Scientist: The starting design is a nanobody against a Y4mF family transcriptional regulator from Actinomycetaceae.

Target: MNALNGNMPPNNLASDRANDSTSGQFPLPTAQIGGVIKTARKEYGLTQQQLAELAGVSDRTVRTLEQGGLGPTLRSLLAVTGTLGLKVEVANR

Starting nanobody: QVQLQESGGGLVQAGGSLRLSCAASGNIDDKKVLGWYRQAPGKEREFVAAIADDGQITYADSVKGRFTISRDNAKNTVYLQMNSLKPEDTAVYYCASAGLAYWGQGTQVTVSS

This is the structural model for those sequences.
Amino acid sequence: MNALNGNMPPNNLASDRANDSTSGQFPLPTAQIGGVIKTARKEYGLTQQQLAELAGVSDRTVRTLEQGGLGPTLRSLLAVTGTLGLKVEVANR
Amino acid sequence: QVQLQESGGGLVQAGGSLRLSCAASGNIDDKKVLGWYRQAPGKEREFVAAIADDGQITYADSVKGRFTISRDNAKNTVYLQMNSLKPEDTAVYYCASAGLAYWGQGTQVTVSS
């Protein structure tokens, strides 16, 4: 059958992974940043277009940032996060 | 930290106008974007309008063309000019900062038919 899975442990760990809706999908920091932006925008009751207008960027820029895309400039990221009252920081590990 | 104080609410007939004011004090970074929300009885709070310190503006679709947001940075005050008021605009109007971390106490707007 499947040699890599010949003696799998109980599915408790798989169930925990299934409940991880954000980190399990895309572990890169850009995906985490995009998720935070989307959550904040929705909490403020803004559409992507409204956020884009307020931040002075295009709707496509907001959409791409929320999806974790790498195309938007740092300037655009800072404009969108600043509009939402979010800080962008670099931290030690 | 930001303190926000709304004023200018009241009772007005449909088709009338009101101007709301929001005086903001406190940290300048917390005042970069200021906006208005409203909550009618039994309804969720909804976005109305927002303005950034550089003049960028957005409106909810339900108020476009009737409401105008403006800002006097020297006075740290945001205004909402509400024209062509309808009974469905009846709500408590709140001024809020970006992040919704800071809210005013609200001002009642009642539009009679």

How does it sit?

Colleague: Every structure and outcome here is a computed prediction, not a measurement. Numbering runs sequentially along each chain, without an antibody scheme.

The binder covers a mostly helical patch. Its framework Tyr37 and CDR3 Leu100 lie against target Tyr44. Tyr37 also hydrogen-bonds to that tyrosine's backbone, and binder Gly99 bonds to the tyrosine through its own backbone. Framework Phe47 covers target Leu46 and Gln50, and CDR1 Val33 meets target Leu54 and Thr83.

In CDR2, Ala50, Gln56 and Thr58 gather around target Leu54. Binder Gln56 also touches target Gly56, while Thr58 rests on target Gln50 and hydrogen-bonds to Glu53. The backbone of binder Tyr59 bonds to target Gln50.

Scientist: What does A98R do in CDR3?

Colleague: It is predicted to be neutral. Alanine only grazes target Thr83, Leu84 and Gly85. Arginine settles against Gly85, while binder Gln56 leaves target Gly56. The starting design remains the incumbent, the best so far, on which each variant is built.

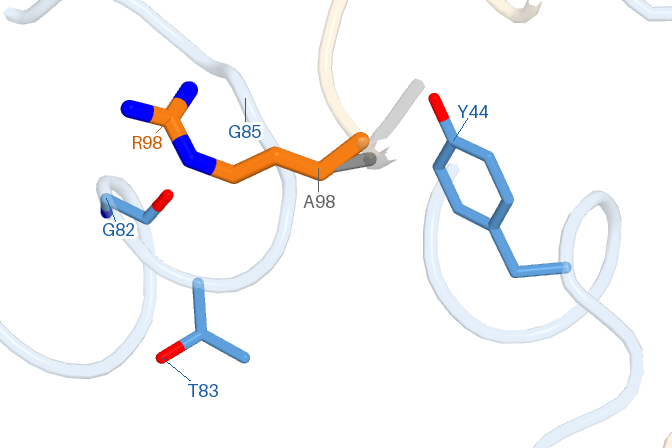
A98R near target Tyr44, Thr83 and Gly85, with the old side chain gray, the new one orange and target residues blue. Here and below, any dashes link polar atoms that lie close in one sampled model; only those that persist from model to model count as bonds in the text.

Scientist: And A101G, further along that loop?

Colleague: The ranking holds about level, and the change is not kept. Neither residue makes a lasting target contact, so the methyl group seems to contribute little.

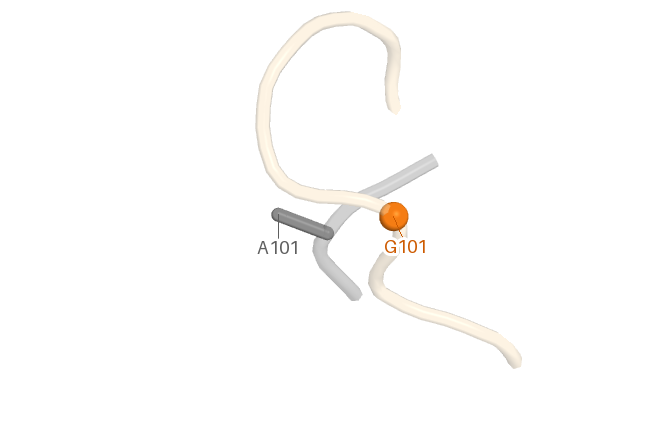
A101G, with no target residue near enough to draw.

Scientist: What about A98I?

Colleague: It is predicted to strengthen binding and becomes the incumbent. Isoleucine reaches target Tyr44, plausibly giving the ring a hydrophobic partner that alanine is too short to supply. The pose adjusts: the backbone of binder Ala101 now bonds to Tyr44, and binder Thr58 leans on target Glu53. Binder Leu100 eases off Tyr44, and binder Gln56 off target Gly56.

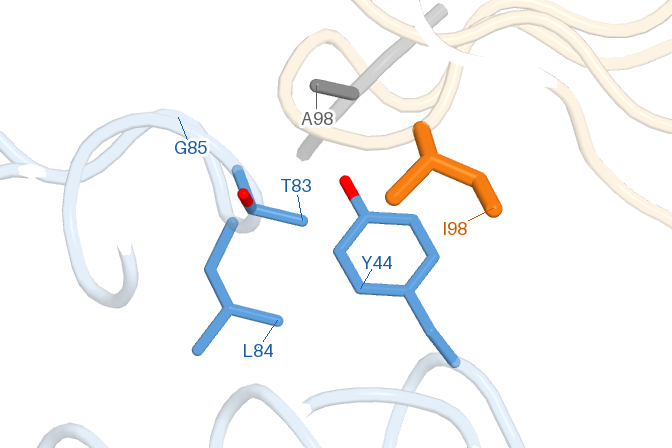
A98I with target Tyr44, Thr83, Leu84 and Gly85.

Scientist: How do A52V, T58D, I98T and G99H fare together?

Colleague: They are predicted to be severely damaging. No reliable pose emerges, so the new contacts are unknown. Previously, binder Ala52 skimmed target Leu54, Thr58 bonded to target Glu53, and Ile98 and Gly99 held target Tyr44. Aspartate beside glutamate might be repelled, but no single change can be blamed.

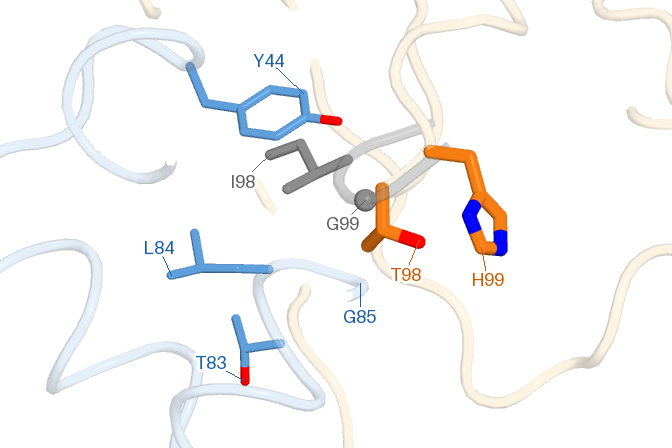
G99H and I98T laid onto the earlier pose, near target Tyr44, Thr83, Leu84 and Gly85.

Scientist: What happens with K32N in CDR1?

Colleague: It is predicted to be tolerated, without displacing the incumbent. Neither lysine nor asparagine steadily engages the target, which may be why removing the charge matters little.

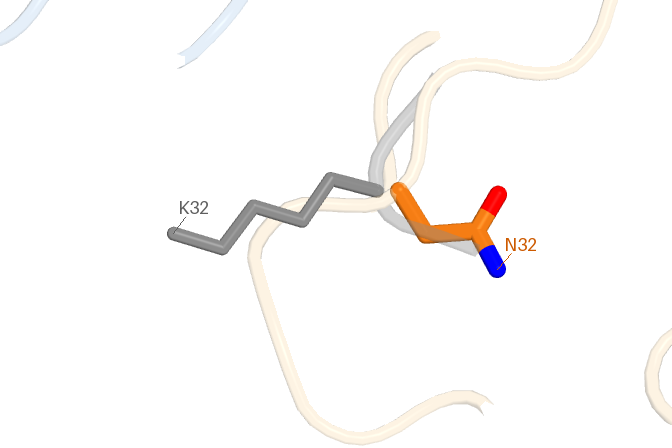
K32N, with no target residue in drawing range.

Scientist: And I51M in CDR2?

Colleague: The modelled interaction is essentially unchanged, so isoleucine stays. Both side chains only brush target Leu54.

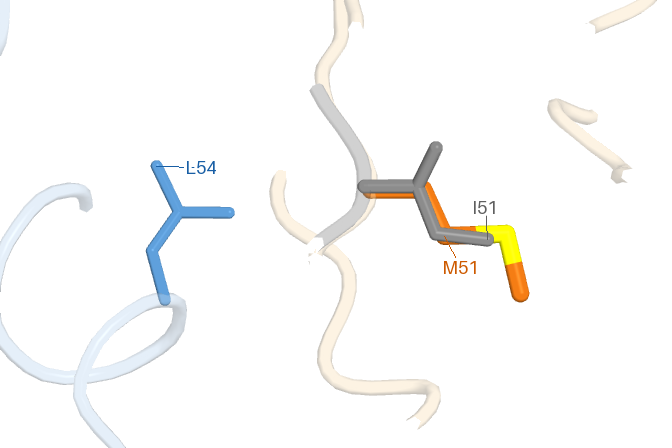
I51M beside target Leu54.

Scientist: Suppose V33E, S97I, I98K and L100Y come together.

Colleague: That variant ranks far lower and cannot be placed with confidence. In the incumbent, Val33 covers target Leu54 and Thr83, Ile98 covers target Tyr44, and Ser97 and Leu100 graze that tyrosine. Putting charges on largely nonpolar contacts could be costly, though the bulk added at 97 and 100 may also matter.

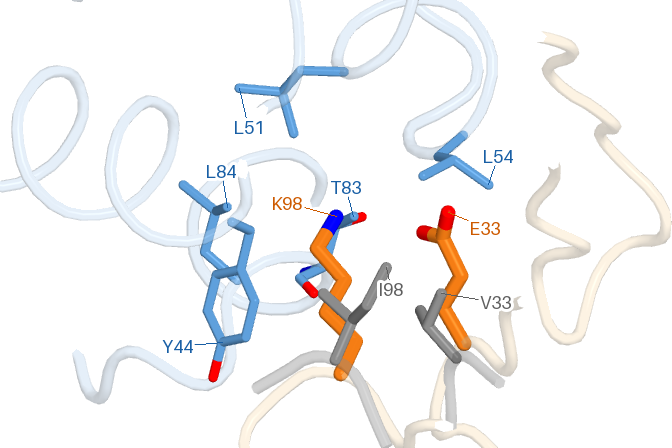
I98K and V33E laid onto the earlier pose, near target Tyr44, Leu54 and Thr83.

Scientist: What does Y59F do?

Colleague: It is predicted to be neutral and is not adopted. The pose moves, but the hydrogen bond to target Gln50 survives. That bond comes from the binder's backbone, so the tyrosine hydroxyl appears dispensable.

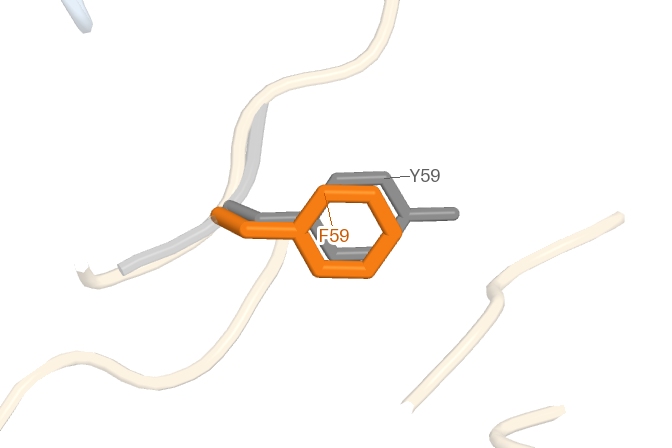
Y59F, with no target residue close enough to show.

Scientist: And A50G, I51L, T58D and Y59V, all in CDR2?

Colleague: The modelled interaction gets weaker. Binder Gly50 hardly reaches target Leu54, position 51 stays marginal, and Val59 loses the backbone bond to target Gln50. Binder Asp58 keeps threonine's packing without its bond to target Glu53. In the shifted pose, binder Phe47 gains target Leu54 and binder Gln56 regains target Gly56, while binder Val33 leaves target Thr83. The missing methyl, the neighbouring acids or the lost backbone bond could each contribute.

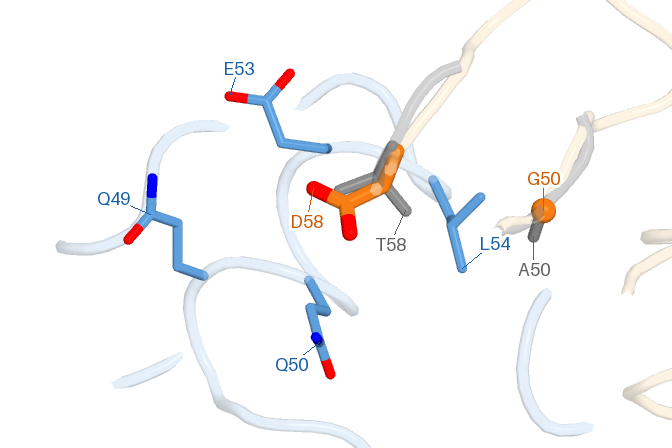
T58D and A50G with target Gln50, Glu53 and Leu54.

Scientist: What about A50P, I51L, T58I and L100Y?

Colleague: The set is predicted to be strongly deleterious, leaving no dependable pose. It replaces binder Ala50 and Thr58, both seated on target Leu54, and the more peripheral Ile51 and Leu100. Proline might distort the strand leading into CDR2, but its effect is not isolated.

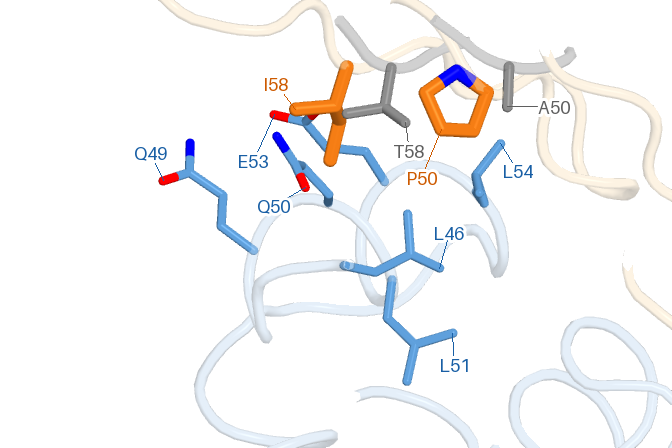
T58I and A50P laid onto the earlier pose, near target Leu46, Gln50, Glu53 and Leu54.

Scientist: How does S97A compare?

Colleague: It ranks alongside the incumbent, which stays. Serine's faint contact with target Tyr44 disappears, apparently at little cost.

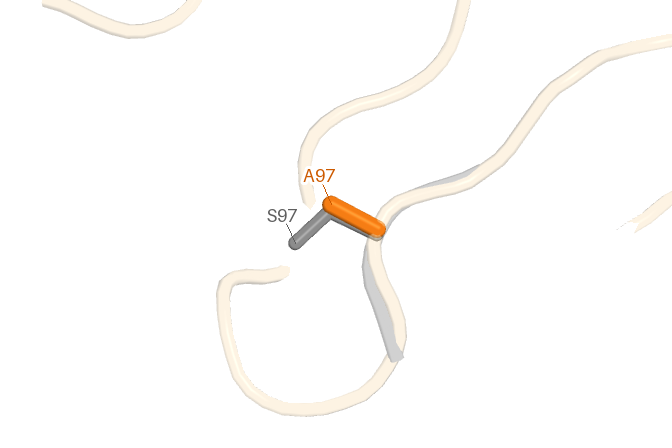
S97A, with no target residue near enough to appear.

Scientist: And G99F?

Colleague: It is predicted to weaken binding. Phenylalanine finds target Leu84 and Gly85, but the pose shifts and the backbones of binder residues 99 and 101 both lose their bonds to target Tyr44. Glycine may permit a loop shape that a bulky side chain disfavors.

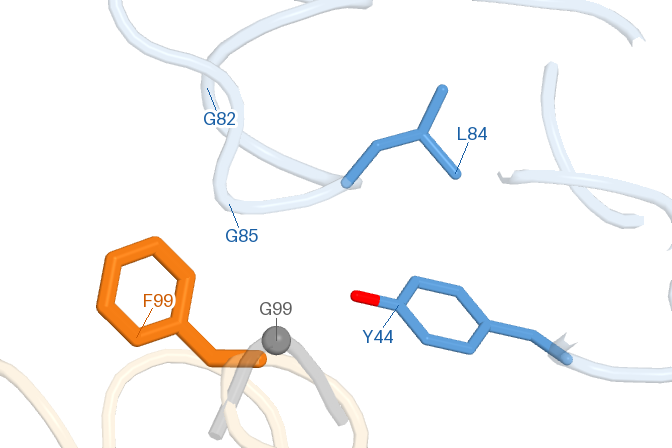
G99F with target Tyr44, Gly82, Leu84 and Gly85.

Scientist: What does A50V do by itself?

Colleague: The modelled interaction gets much weaker. Valine touches target Leu54 as alanine does, yet the binder moves and its Ala101 loses the backbone bond to target Tyr44. My inference is that the space is too tight for a branched side chain, though the contacts alone hardly explain so large a drop.

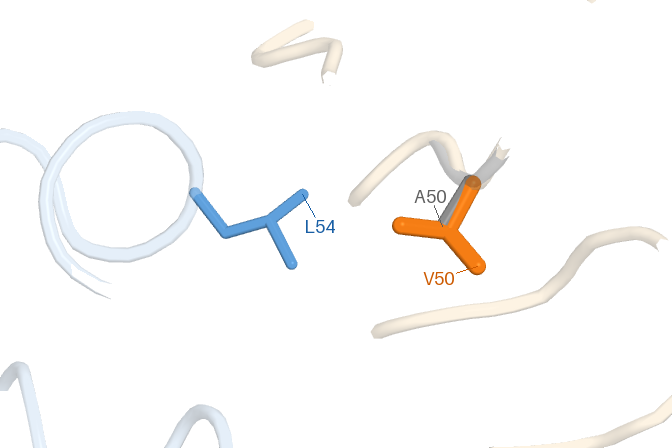
A50V beside target Leu54.

Scientist: What comes of K32N, Q56R, T58A and A101G?

Colleague: The combination is predicted to be advantageous, and all four changes join A98I in the new incumbent. Where glutamine simply lay against target Leu54, Arg56 also bonds to its backbone and reaches target Ala55. Binder Ala58 keeps target Gln50 and Leu54 but gives up Glu53, so that hydrogen bond looks inessential. Binder Gly101 retains the backbone bond to target Tyr44, Asn32 remains out of contact, and Val33 slips off target Thr83 as the pose adjusts.

Arginine is a plausible contributor, since carbonyls near a helix end welcome donors, and K32N and A101G were each neutral earlier. Still, nothing separates Q56R from T58A.

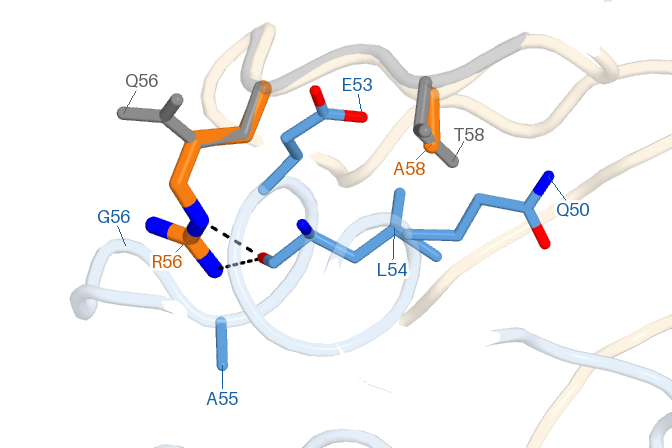
T58A and Q56R with target Gln50, Glu53, Leu54 and Ala55.

Scientist: From there, what about R56E, S97G, G99Q and G101W?

Colleague: That variant ranks lower. Binder Glu56 touches target Leu54 and Gly56 but lacks arginine's hydrogen bond, and position 97 stays marginal. Binder residues 99 and 101 give up their bonds to target Tyr44: glutamine bonds to the backbone of target Gly82 and meets Gly85, while tryptophan pairs backbones with target Asn7 and lies on Met8.

In the altered pose, binder Arg45 and Trp103 reach target Leu4, and the backbone of binder Ile98 bonds to Tyr44. These additions apparently do not make up for the losses.

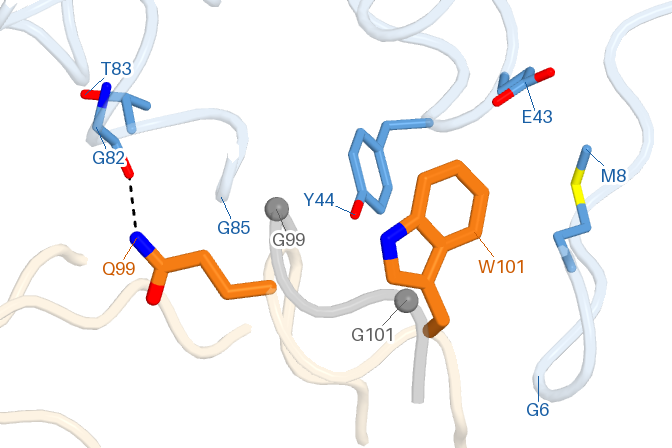
G99Q and G101W with target Met8, Tyr44, Gly82 and Gly85.

Scientist: And V33I?

Colleague: It is predicted to be neutral, so valine stays. The longer side chain keeps target Leu54 and recovers Thr83, suggesting that touching Thr83 adds little.

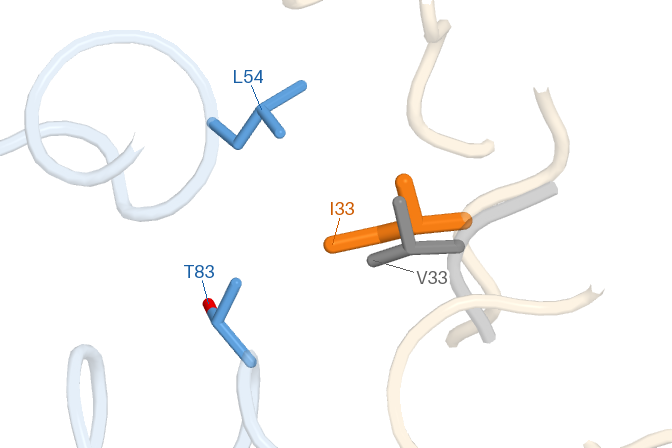
V33I with target Leu54 and Thr83.

Scientist: How do I51L, R56Y, A58L and Y59I fare?

Colleague: They are predicted to weaken binding greatly. Binder Tyr56 trades target Leu54 and Ala55 for packing and a hydrogen bond at Glu53, which binder Leu58 also reaches. Binder Ile59 loses the backbone bond to target Gln50, Leu51 drifts out of contact, and Ala50 comes off target Leu54. The new side chains may lever CDR2 away from that leucine, though their shares cannot be separated.

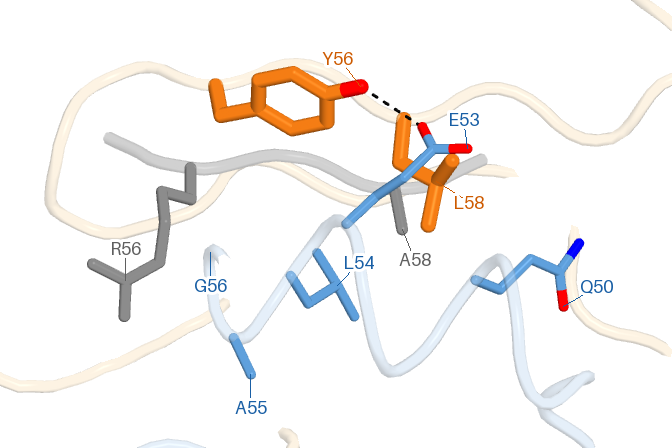
A58L and R56Y with target Gln50, Glu53, Leu54 and Ala55.

Scientist: What about V33T, A52N, R56N and I57T?

Colleague: They are predicted to be tolerated, and the incumbent stands. Binder Thr33 keeps target Leu54 and bonds to the backbone of Thr83. Binder Asn52 and Asn56 both bond to the Leu54 backbone, although contact with target Ala55 goes, and position 57 remains peripheral. As the pose moves, binder Leu100 gains target Gly85 and binder Trp103 gains target Tyr44, while Gly99 loses its bond there. Gains and losses seem to cancel.

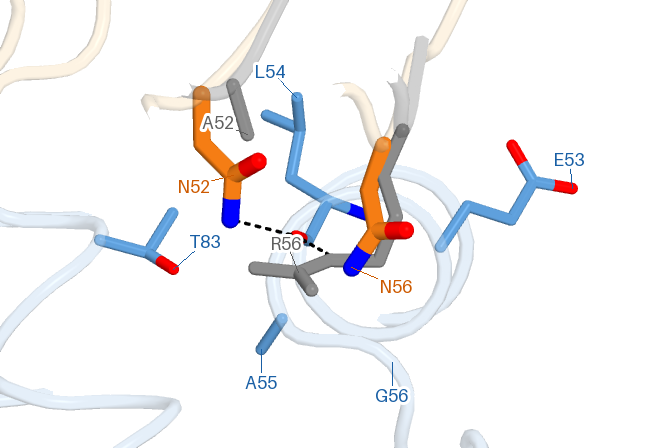
R56N and A52N with target Glu53, Leu54, Ala55 and Thr83.

Scientist: And I98Y?

Colleague: The ranking is about the same, so isoleucine is retained. Tyrosine also rests on target Tyr44, suggesting that either an aromatic or an aliphatic surface serves. The binder shifts, its Val33 swapping target Leu54 for Thr83 and its Gly101 losing the bond to Tyr44.

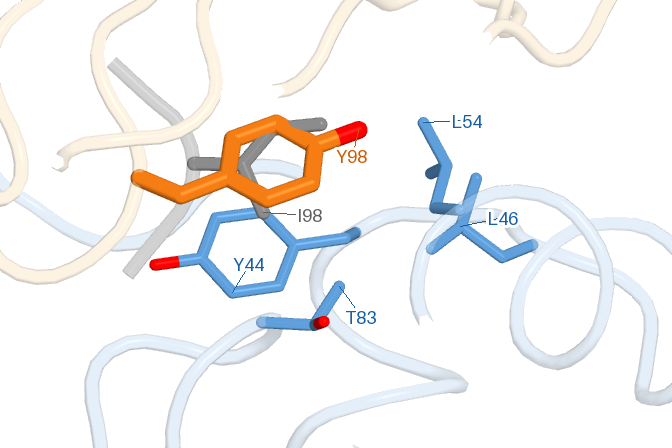
I98Y with target Tyr44, Leu46, Leu54 and Thr83.

Scientist: Which design is best overall?

Colleague: The one carrying K32N, Q56R, T58A, A98I and A101G. It ranks far higher than the start, and its interface is predicted with confidence.

Final nanobody: QVQLQESGGGLVQAGGSLRLSCAASGNIDDKNVLGWYRQAPGKEREFVAAIADDGRIAYADSVKGRFTISRDNAKNTVYLQMNSLKPEDTAVYYCASIGLGYWGQGTQVTVSS

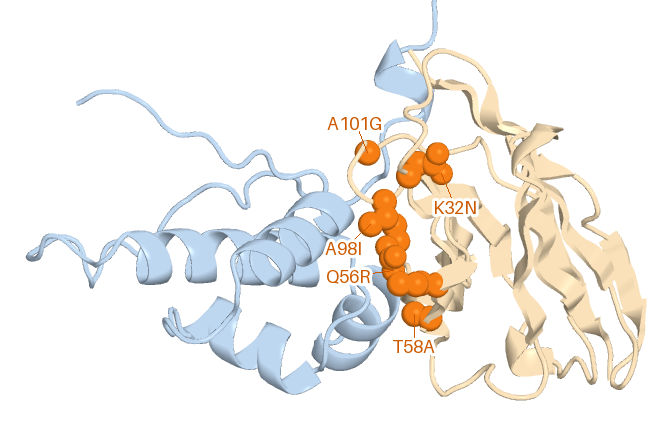
The final complex, with the target pale blue, the binder pale orange and side chains that differ from the start as orange spheres.

Scientist: So what does this target want from a binder?

Colleague: The predictions favor covering target Tyr44 and Leu54 together. At Tyr44, that means binder Tyr37, a sizeable hydrophobic side chain at 98, such as isoleucine or tyrosine, and backbone hydrogen bonds from CDR3, with glycine at 99 and a small residue at 101.

At Leu54, they favor alanine at binder position 50, valine or a similar uncharged residue at 33, a donor such as arginine or asparagine at 56 to reach the target backbone, and a small residue at 58. The preferences at 56 and 58 rest on combined changes. Between these sites, binder Phe47 covers target Leu46 and Gln50, and an aromatic residue at 59 goes with an intact backbone bond to Gln50.

The clearest things to avoid are valine at binder position 50 and bulk at 99. Charge at 33, aspartate or larger aliphatic residues at 58, and branched residues at 59 are suspect, but appear only in combinations. Extra contacts elsewhere bring no predicted benefit when they loosen the hold on target Tyr44 or Leu54.